A helical minibinder against a Brevundimonas phage tail assembly protein

The surface covered on this Brevundimonas phage tail assembly protein was mostly helical, with small and hydrophobic side chains bordered by charged ones and an N-terminal strand and loop alongside. The binder, 72 residues long, laid two helices across it. Every structure here was computed, and every statement about binding rests on a prediction of the interface, not a measurement.

Target sequence: MSDTELQSGDDEAPAFERGVDDNGRAWVKVPLQRPLQRADNKYDHVIVRAPLGSDYQGTSLSAIHQADYNALCVVIPRITEPVIHKQDLQRMPSDDLAMISGEVVAFLYTRAQRRQLGLTE

Starting binder sequence: HNLTQKEFLELQLKQATKHYRRGAASLRREIAEARDAGDDERRRAAEAKLQEATEDFEILKAVLEANIAKHN

The two are predicted to dock like this:
Amino acid sequence: MSDTELQSGDDEAPAFERGVDDNGRAWVKVPLQRPLQRADNKYDHVIVRAPLGSDYQGTSLSAIHQADYNALCVVIPRITEPVIHKQDLQRMPSDDLAMISGEVVAFLYTRAQRRQLGLTE
Amino acid sequence: HNLTQKEFLELQLKQATKHYRRGAASLRREIAEARDAGDDERRRAAEAKLQEATEDFEILKAVLEANIAKHN
């Protein structure tokens, strides 16, 4: 078992599933190391959507461009399915939070976000 | 979580790098399999995905590294 786990330093996994919804909004499916528990449901992933202008209310685009922790914690509940609430963020493993946060920042800078907003590559 | 902003940025970079490397390895295997099968459409699609993922990762890495440097 451990030899298989050591092969090629973790080695292969499918890229996260990504797409554009019917309204043209980009999304990415982010697997969770620790599932979100909701009543009788467990969610082993979340869909993270590209933020829209209203998702930044109460914080700033500049702070998100800087990957500011507090700004990301304001935006994440507004752009995730299922909704990640503030109390979920408090209990979330740091690796899961960092992964989701990185994808949010990536929407601001990457080619997929540029295509979704109509910006050329 | 009691991470400093710098530690949070470093963790984001670590996670992004890990997932880029895993996805790139998977896409390189896909490219090799498609090449061996003579499936040019499948191979070109996987090559395009790898190029896009690499460019996106390089942008994100640069952004995160620049922000990490602000917290020295």

Each design was made from the parent sequence, meaning the best binder up to that point. All edits refer to binder residues.

Design 1. The edits p.Leu9Tyr/p.Val63Ile changed a first-helix leucine that grazed target Gln66 and Ala67, and a second-helix valine that rested on target Tyr109. Following these edits, the binder was predicted to bind far more weakly than the parent sequence. It could not be placed reliably on the target, so no contacts were available to explain the loss.

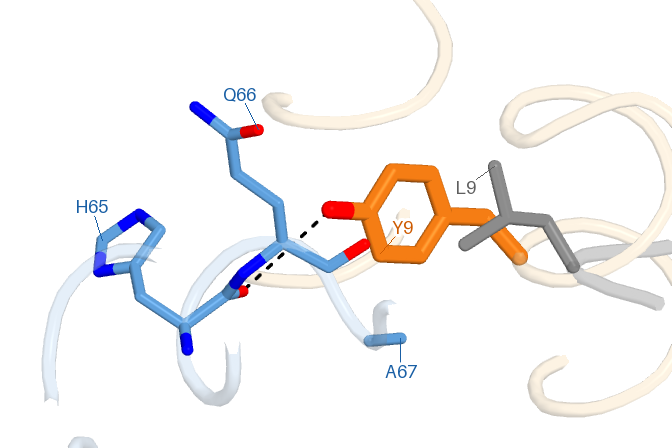
The p.Leu9Tyr edit near target His65, Gln66 and Ala67, with the old side chain gray, the new one orange and target residues blue. Only one of the repeated predictions is pictured each time, with dashes for its possible hydrogen bonds; some don't hold up in repeat predictions, and the text doesn't count them.

Design 2. In p.Leu9Ile/p.Gln12Asn/p.Gly23Ser, all on the first helix, Gln12 had lain against target Ala98 and Ser101, while Leu9 and Gly23 made only glancing contacts. Given these edits, expected binding was greatly diminished. Asn12 hydrogen-bonded to target Ser101 and the Gly102 backbone but left Ala98, and binder Gln15 lost target Asp95. A shorter polar residue may have covered this patch poorly, though its effect was not isolated.

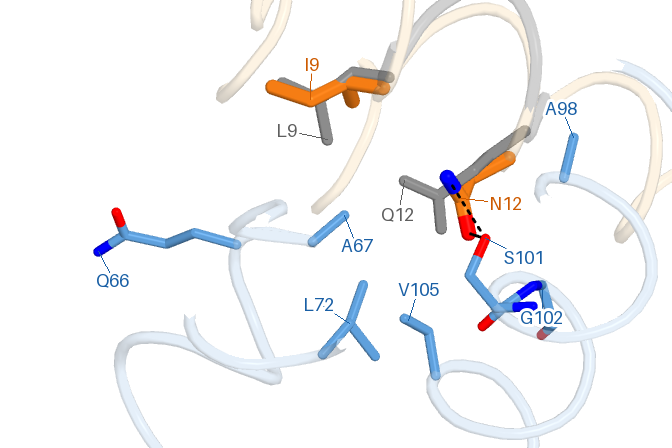
The p.Gln12Asn/p.Leu9Ile edits with target Gln66, Ala67, Ala98, Ser101 and Gly102.

Design 3. The pair p.Gln15Met/p.His19Arg altered the middle of the first helix. Gln15 had hydrogen-bonded to target Asp95 and touched Met99, and His19 had met target Phe16 and Met99. Once this variant was considered, binding was expected to increase, and it became the parent sequence. Met15 lay against target Asp95 and Met99, while Arg19 formed a salt bridge with target Glu103 and a hydrogen bond to the Lys29 backbone. Both charge pairing and nonpolar packing plausibly contributed.

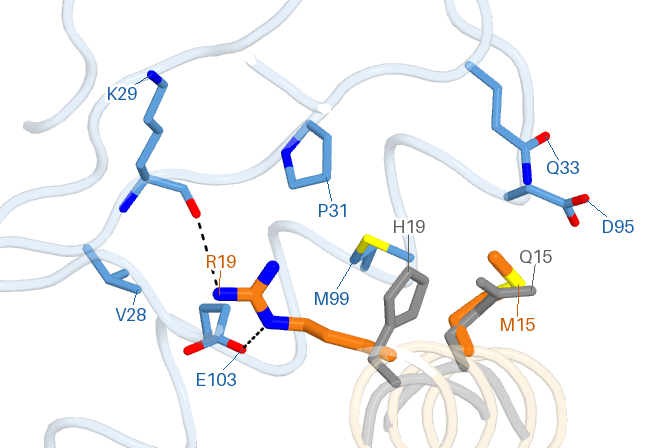
The p.His19Arg/p.Gln15Met edits with target Lys29, Asp95, Met99 and Glu103.

Design 4. Before p.Leu11Phe/p.Tyr20Ala/p.Leu64Phe, first-helix Leu11 sat on target Ser94 and Ala98, while Tyr20 and second-helix Leu64 brushed target Phe16 and Ala67, respectively. When these edits went in, predicted affinity fell sharply. Phe11 kept only target Ser94, Phe64 reached target Val105, and the binder shifted, loosening the hold of its His1. The bulky new rings may not have fitted the original arrangement.

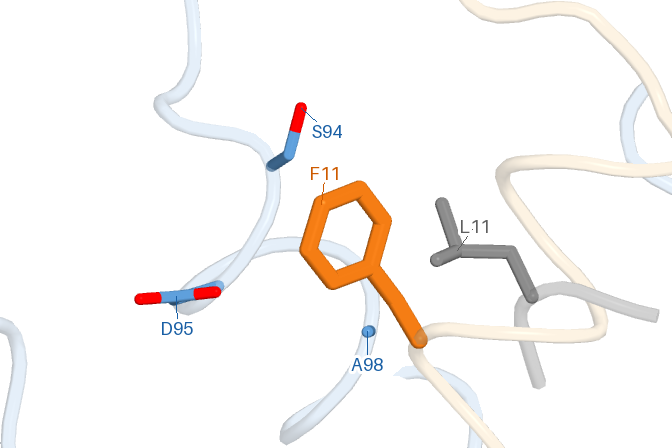
The p.Leu11Phe edit with target Ser94, Asp95 and Ala98.

Design 5. The edits p.His1Asn/p.Leu9Ser replaced the peripheral Leu9 and the N-terminal histidine, which had touched target Tyr69 and Leu97 and hydrogen-bonded to Ser94 and the Leu89 and Met92 backbones. Following these edits, modelled binding was much weaker. Asn1 found no lasting partner, and binder Gln5 and Phe8 lost contacts with target Tyr69. That wider disturbance may have mattered more than the loss of the histidine itself.

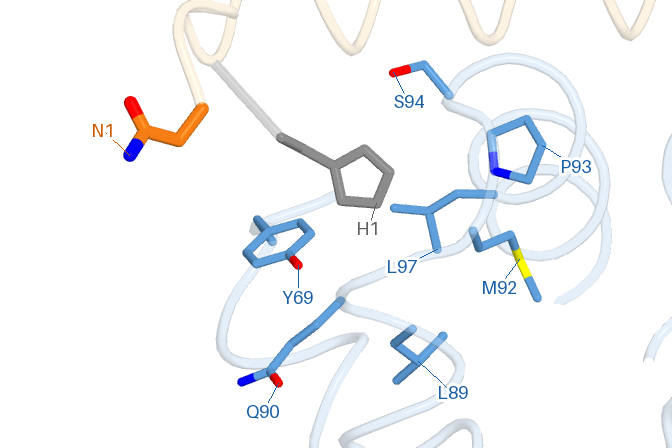
The p.His1Asn edit with target Tyr69, Leu89, Met92, Ser94 and Leu97.

Design 6. The set p.His1Gln/p.Arg22Glu/p.Gly23Arg changed the same histidine and two first-helix residues, Arg22 skimming target Asp10 and Gly23 skimming target Ala15 and Phe16. Given these edits, the prediction was for greatly diminished binding. Gln1 kept hydrogen bonds to target Met92 and Ser94, Glu22 had no stable contact, and Arg23 came close to target Arg18. Repulsion between the arginines was one possible cause, and binder Arg19 also lost its bond to target Lys29.

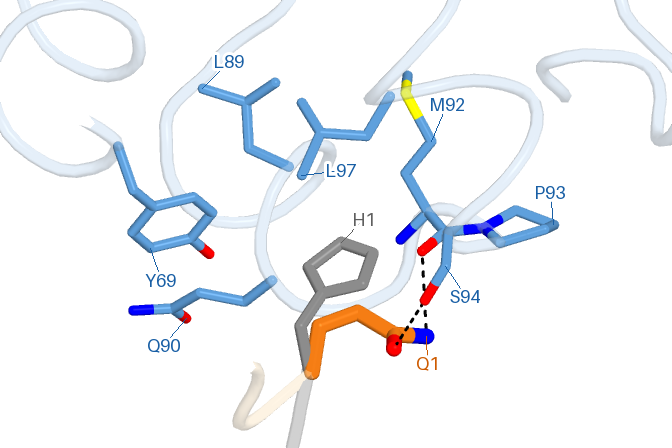
The p.His1Gln edit with target Tyr69, Leu89, Met92 and Ser94.

Design 7. In p.Arg19Glu/p.Tyr20Asp/p.Asn67Gln, Arg19 had paired with target Glu103, Tyr20 had grazed target Phe16, and second-helix Asn67 had touched target Gln66 and bonded to the His65 backbone. With this variant, binding was expected to decrease relative to the parent sequence. Glu19 turned to target Arg18 and Phe16, while binder Leu27 and Ala53 lost that phenylalanine. Gln67 kept only target Gln66. The new salt bridge to Arg18 apparently did not repay these losses.

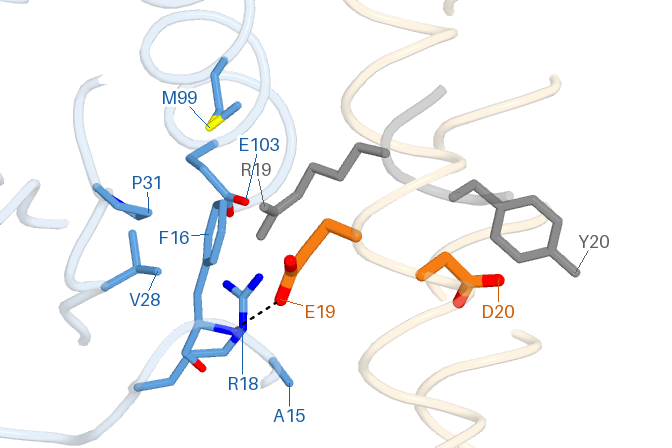
The p.Arg19Glu/p.Tyr20Asp edits with target Phe16, Arg18, Met99 and Glu103.

Design 8. Before p.Gln5Glu/p.Leu9Gln/p.Ala53Val, first-helix Gln5 hydrogen-bonded to the target backbone at Ala67 and Tyr69, Leu9 lay at the rim, and second-helix Ala53 met target Phe16. When these edits were introduced, predicted affinity fell steeply. No dependable bound arrangement emerged, leaving the cause open. Glutamate lacks glutamine's amide hydrogen-bond donor, which could have spoiled the pairing with the backbone.

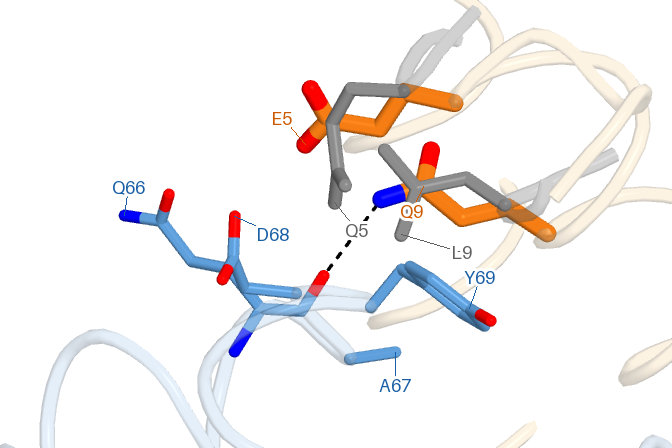
The p.Gln5Glu/p.Leu9Gln edits with target Gln66, Ala67, Asp68 and Tyr69.

Design 9. The edits p.His1Asn/p.Ser26Trp/p.Asn67Leu replaced the histidine bonded around target Ser94, a first-helix serine just reaching target Ala15, and the asparagine beside target His65 and Gln66. Following these edits, the binder was predicted to bind more strongly, and all three were carried forward. Trp26 lay on target Pro14 and Ala15, Leu67 stayed on target Gln66, and binder Glu52 gained a salt bridge to target Arg114. Asn1 made only faint contact. The broad indole may have helped by covering the target's nonpolar strand, although it was never tested alone.

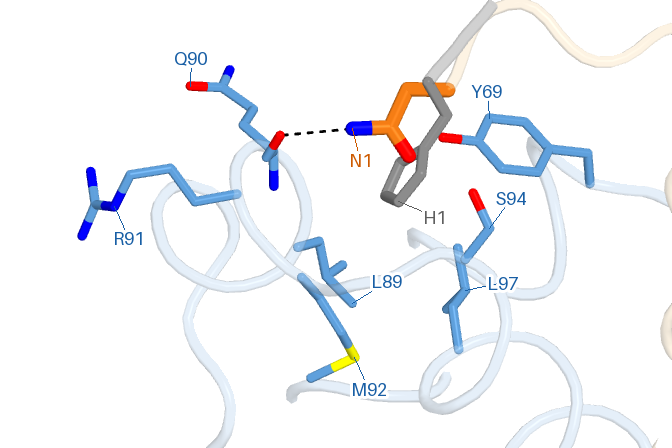
The p.His1Asn edit with target Tyr69, Met92, Ser94 and Leu97.

Design 10. In p.Gln12Met/p.Lys18Arg/p.Glu65Lys, Gln12 had contacted target Ala98 and Ser101, Lys18 had brushed target Gln33, and second-helix Glu65 had no consistent partner. Given these edits, expected binding improved, and this design became the parent sequence. Met12 kept both contacts and added target Ala67 and Val105, while binder Met15 gained target Ala98. Binder Arg18 stayed marginal and Lys65 unengaged, so fuller hydrophobic packing at position 12 was the likeliest, though unproven, explanation.

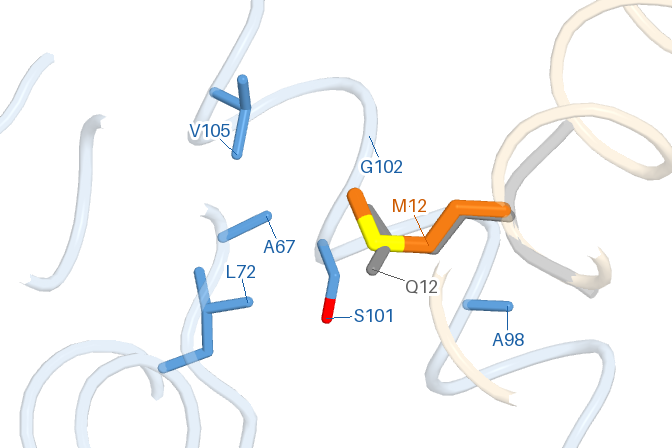
The p.Gln12Met edit with target Ala67, Ala98, Ser101 and Val105.

Design 11. Before p.Phe8Pro/p.Asp56Glu/p.Ile59Met, first-helix Phe8 nestled among target Tyr69, Leu72, Ala98 and Ser101. On the second helix, Asp56 paired with target Arg18 and Arg114, and Ile59 covered target Tyr109 and Thr110. Once these edits were made, binding was expected to decrease greatly. Pro8 retained only target Tyr69, Glu56 lost the salt bridges, and Met59 touched target Tyr109 and Arg114. Lost packing, lost charge pairing and helix strain from proline could each have contributed.

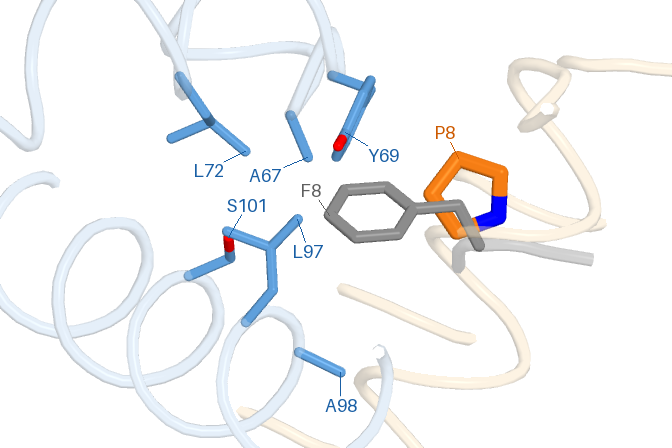
The p.Phe8Pro edit with target Tyr69, Leu72, Ala98 and Ser101.

Design 12. The set p.Gln5Asn/p.Phe8Met/p.Ile59Gln changed the glutamine bonded to the target backbone, the ring against target Tyr69 and Leu72, and the isoleucine on target Tyr109 and Thr110. When it was put into the binder, computed affinity fell far below that of the parent sequence. Asn5 and Gln59 scarcely reached the target, and Met8 settled on target Leu97 and Ala98. Asparagine was probably too short for the backbone bonds, and the other replacements seemed poorer fits beside the tyrosines.

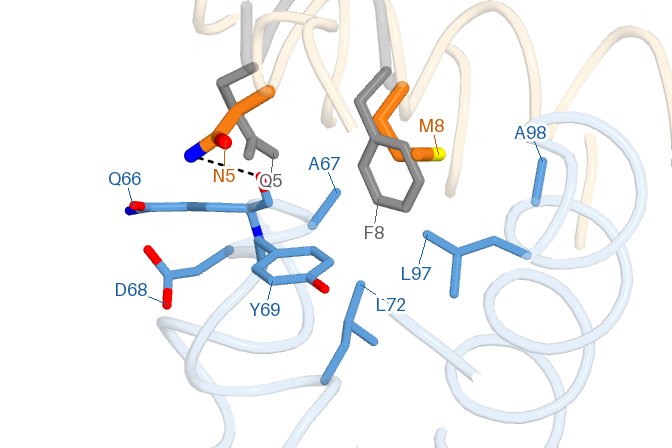
The p.Phe8Met/p.Gln5Asn edits with target Ala67, Tyr69, Leu72, Leu97 and Ala98.

Design 13. In p.Leu11Val/p.Ile59Pro/p.Val63Thr, Leu11 had spanned target Ser94 and Ala98, and the other two residues had shared target Tyr109. Following these edits, predicted binding was far weaker. Val11 kept only target Ala98, and Pro59 left target Tyr109, although Thr63 remained on it. Reduced nonpolar coverage and a proline within the second helix were plausible causes.

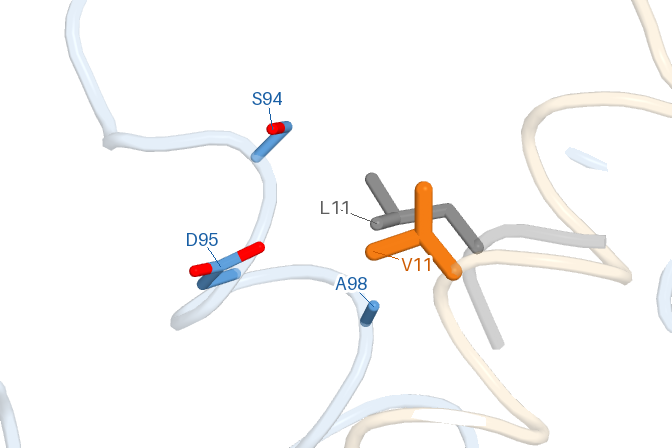
The p.Leu11Val edit with target Ser94, Asp95 and Ala98.

Design 14. The pair p.Asn1His/p.Leu67Gln replaced a terminal asparagine with no persistent contact and the leucine on target Gln66. Given these edits, expected binding was essentially unaltered, and the parent sequence was kept. His1 recovered its packing and its hydrogen bonds to target Leu89, Met92 and Ser94, while Gln67 still touched target Gln66. Either contacts at the terminus added little, or the two edits offset each other.

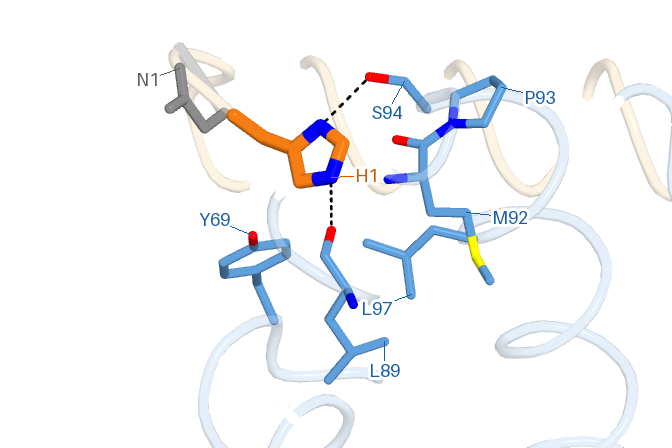
The p.Asn1His edit with target Tyr69, Leu89, Met92, Ser94 and Leu97.

Design 15. Before p.Leu27Trp/p.Ile59Ser/p.Leu67His, first-helix Leu27 rested on target Ala15 and Phe16, Ile59 on target Tyr109 and Thr110, and Leu67 on target Gln66. With this variant, binding was expected to decrease. Trp27 moved to target Pro14, Ser59 hardly reached target Tyr109, and binder Asp56 lost its bridge to target Arg114. A hydrogen bond from His67 to the target His65 backbone apparently could not compensate.

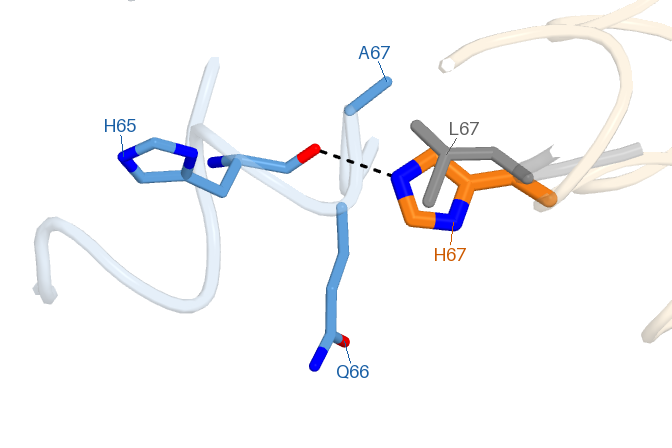
The p.Leu67His edit with target His65, Gln66 and Ala67.

Design 16. The edits p.Phe8Met/p.Met12Leu/p.Leu67Val changed two helical neighbours that shared target Ala98 and Ser101, along with the leucine on target Gln66. When they were introduced, predicted affinity fell heavily. The binder had no trustworthy placement, so contacts could not explain the result, though removal of the Phe8 ring was again a suspect.

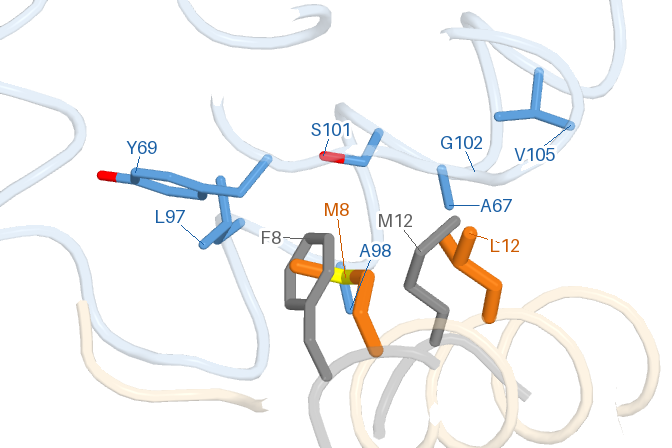
The p.Met12Leu/p.Phe8Met edits with target Tyr69, Ala98, Ser101 and Val105.

The best binder overall was design 10, which had a confidently modelled interface and was predicted to bind far better than the start. It accumulated p.Gln15Met/p.His19Arg, p.His1Asn/p.Ser26Trp/p.Asn67Leu and p.Gln12Met/p.Lys18Arg/p.Glu65Lys.

Final binder sequence: NNLTQKEFLELMLKMATRRYRRGAAWLRREIAEARDAGDDERRRAAEAKLQEATEDFEILKAVLKALIAKHN

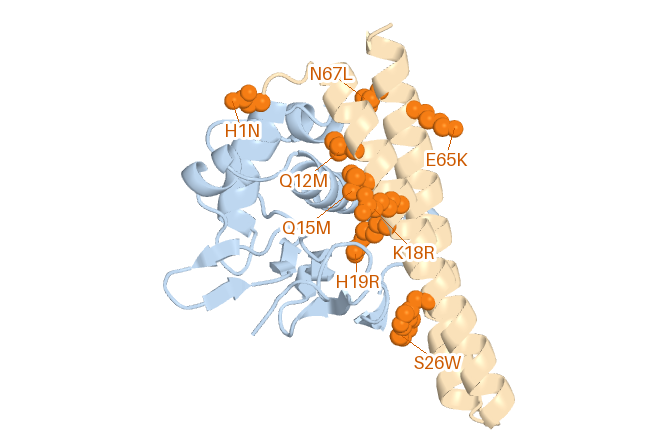
The final complex, with the target pale blue, the binder pale orange and side chains that differ from the start as orange spheres.

Because edits always came in groups, the preferences of single positions remained inferences. The predictions favored a hydrophobic face on the binder's first helix, with aromatic Phe8, aliphatic Leu11 and flexible Met12 and Met15 covering target Tyr69, Leu72 and the helix around Ala98. Further along, they favored binder Trp26 and Leu27 over the target strand from Ala13 to Phe16. On the second helix, aliphatic Ile59, Leu60 and Val63 covered the target from Gly102 to Thr110, and small Ala53 met target Phe16.

Around that core, the favored polar residues were Gln5, long enough to bond to the target backbone at Ala67 and Tyr69; Arg19, opposite target Glu103; and acidic Glu52 and Asp56, facing target Arg114, with Asp56 also reaching target Arg18. Binder positions 1 and 67 appeared more tolerant. The predictions disfavored designs with proline in either helix, replacements of Gln5, Phe8, Leu11 or Ile59, an acid at position 19, or arginine at position 23 near target Arg18. Every design that changed binder Leu9 also fared far worse, which its slight contacts did not explain, so keeping that leucine was the cautious reading.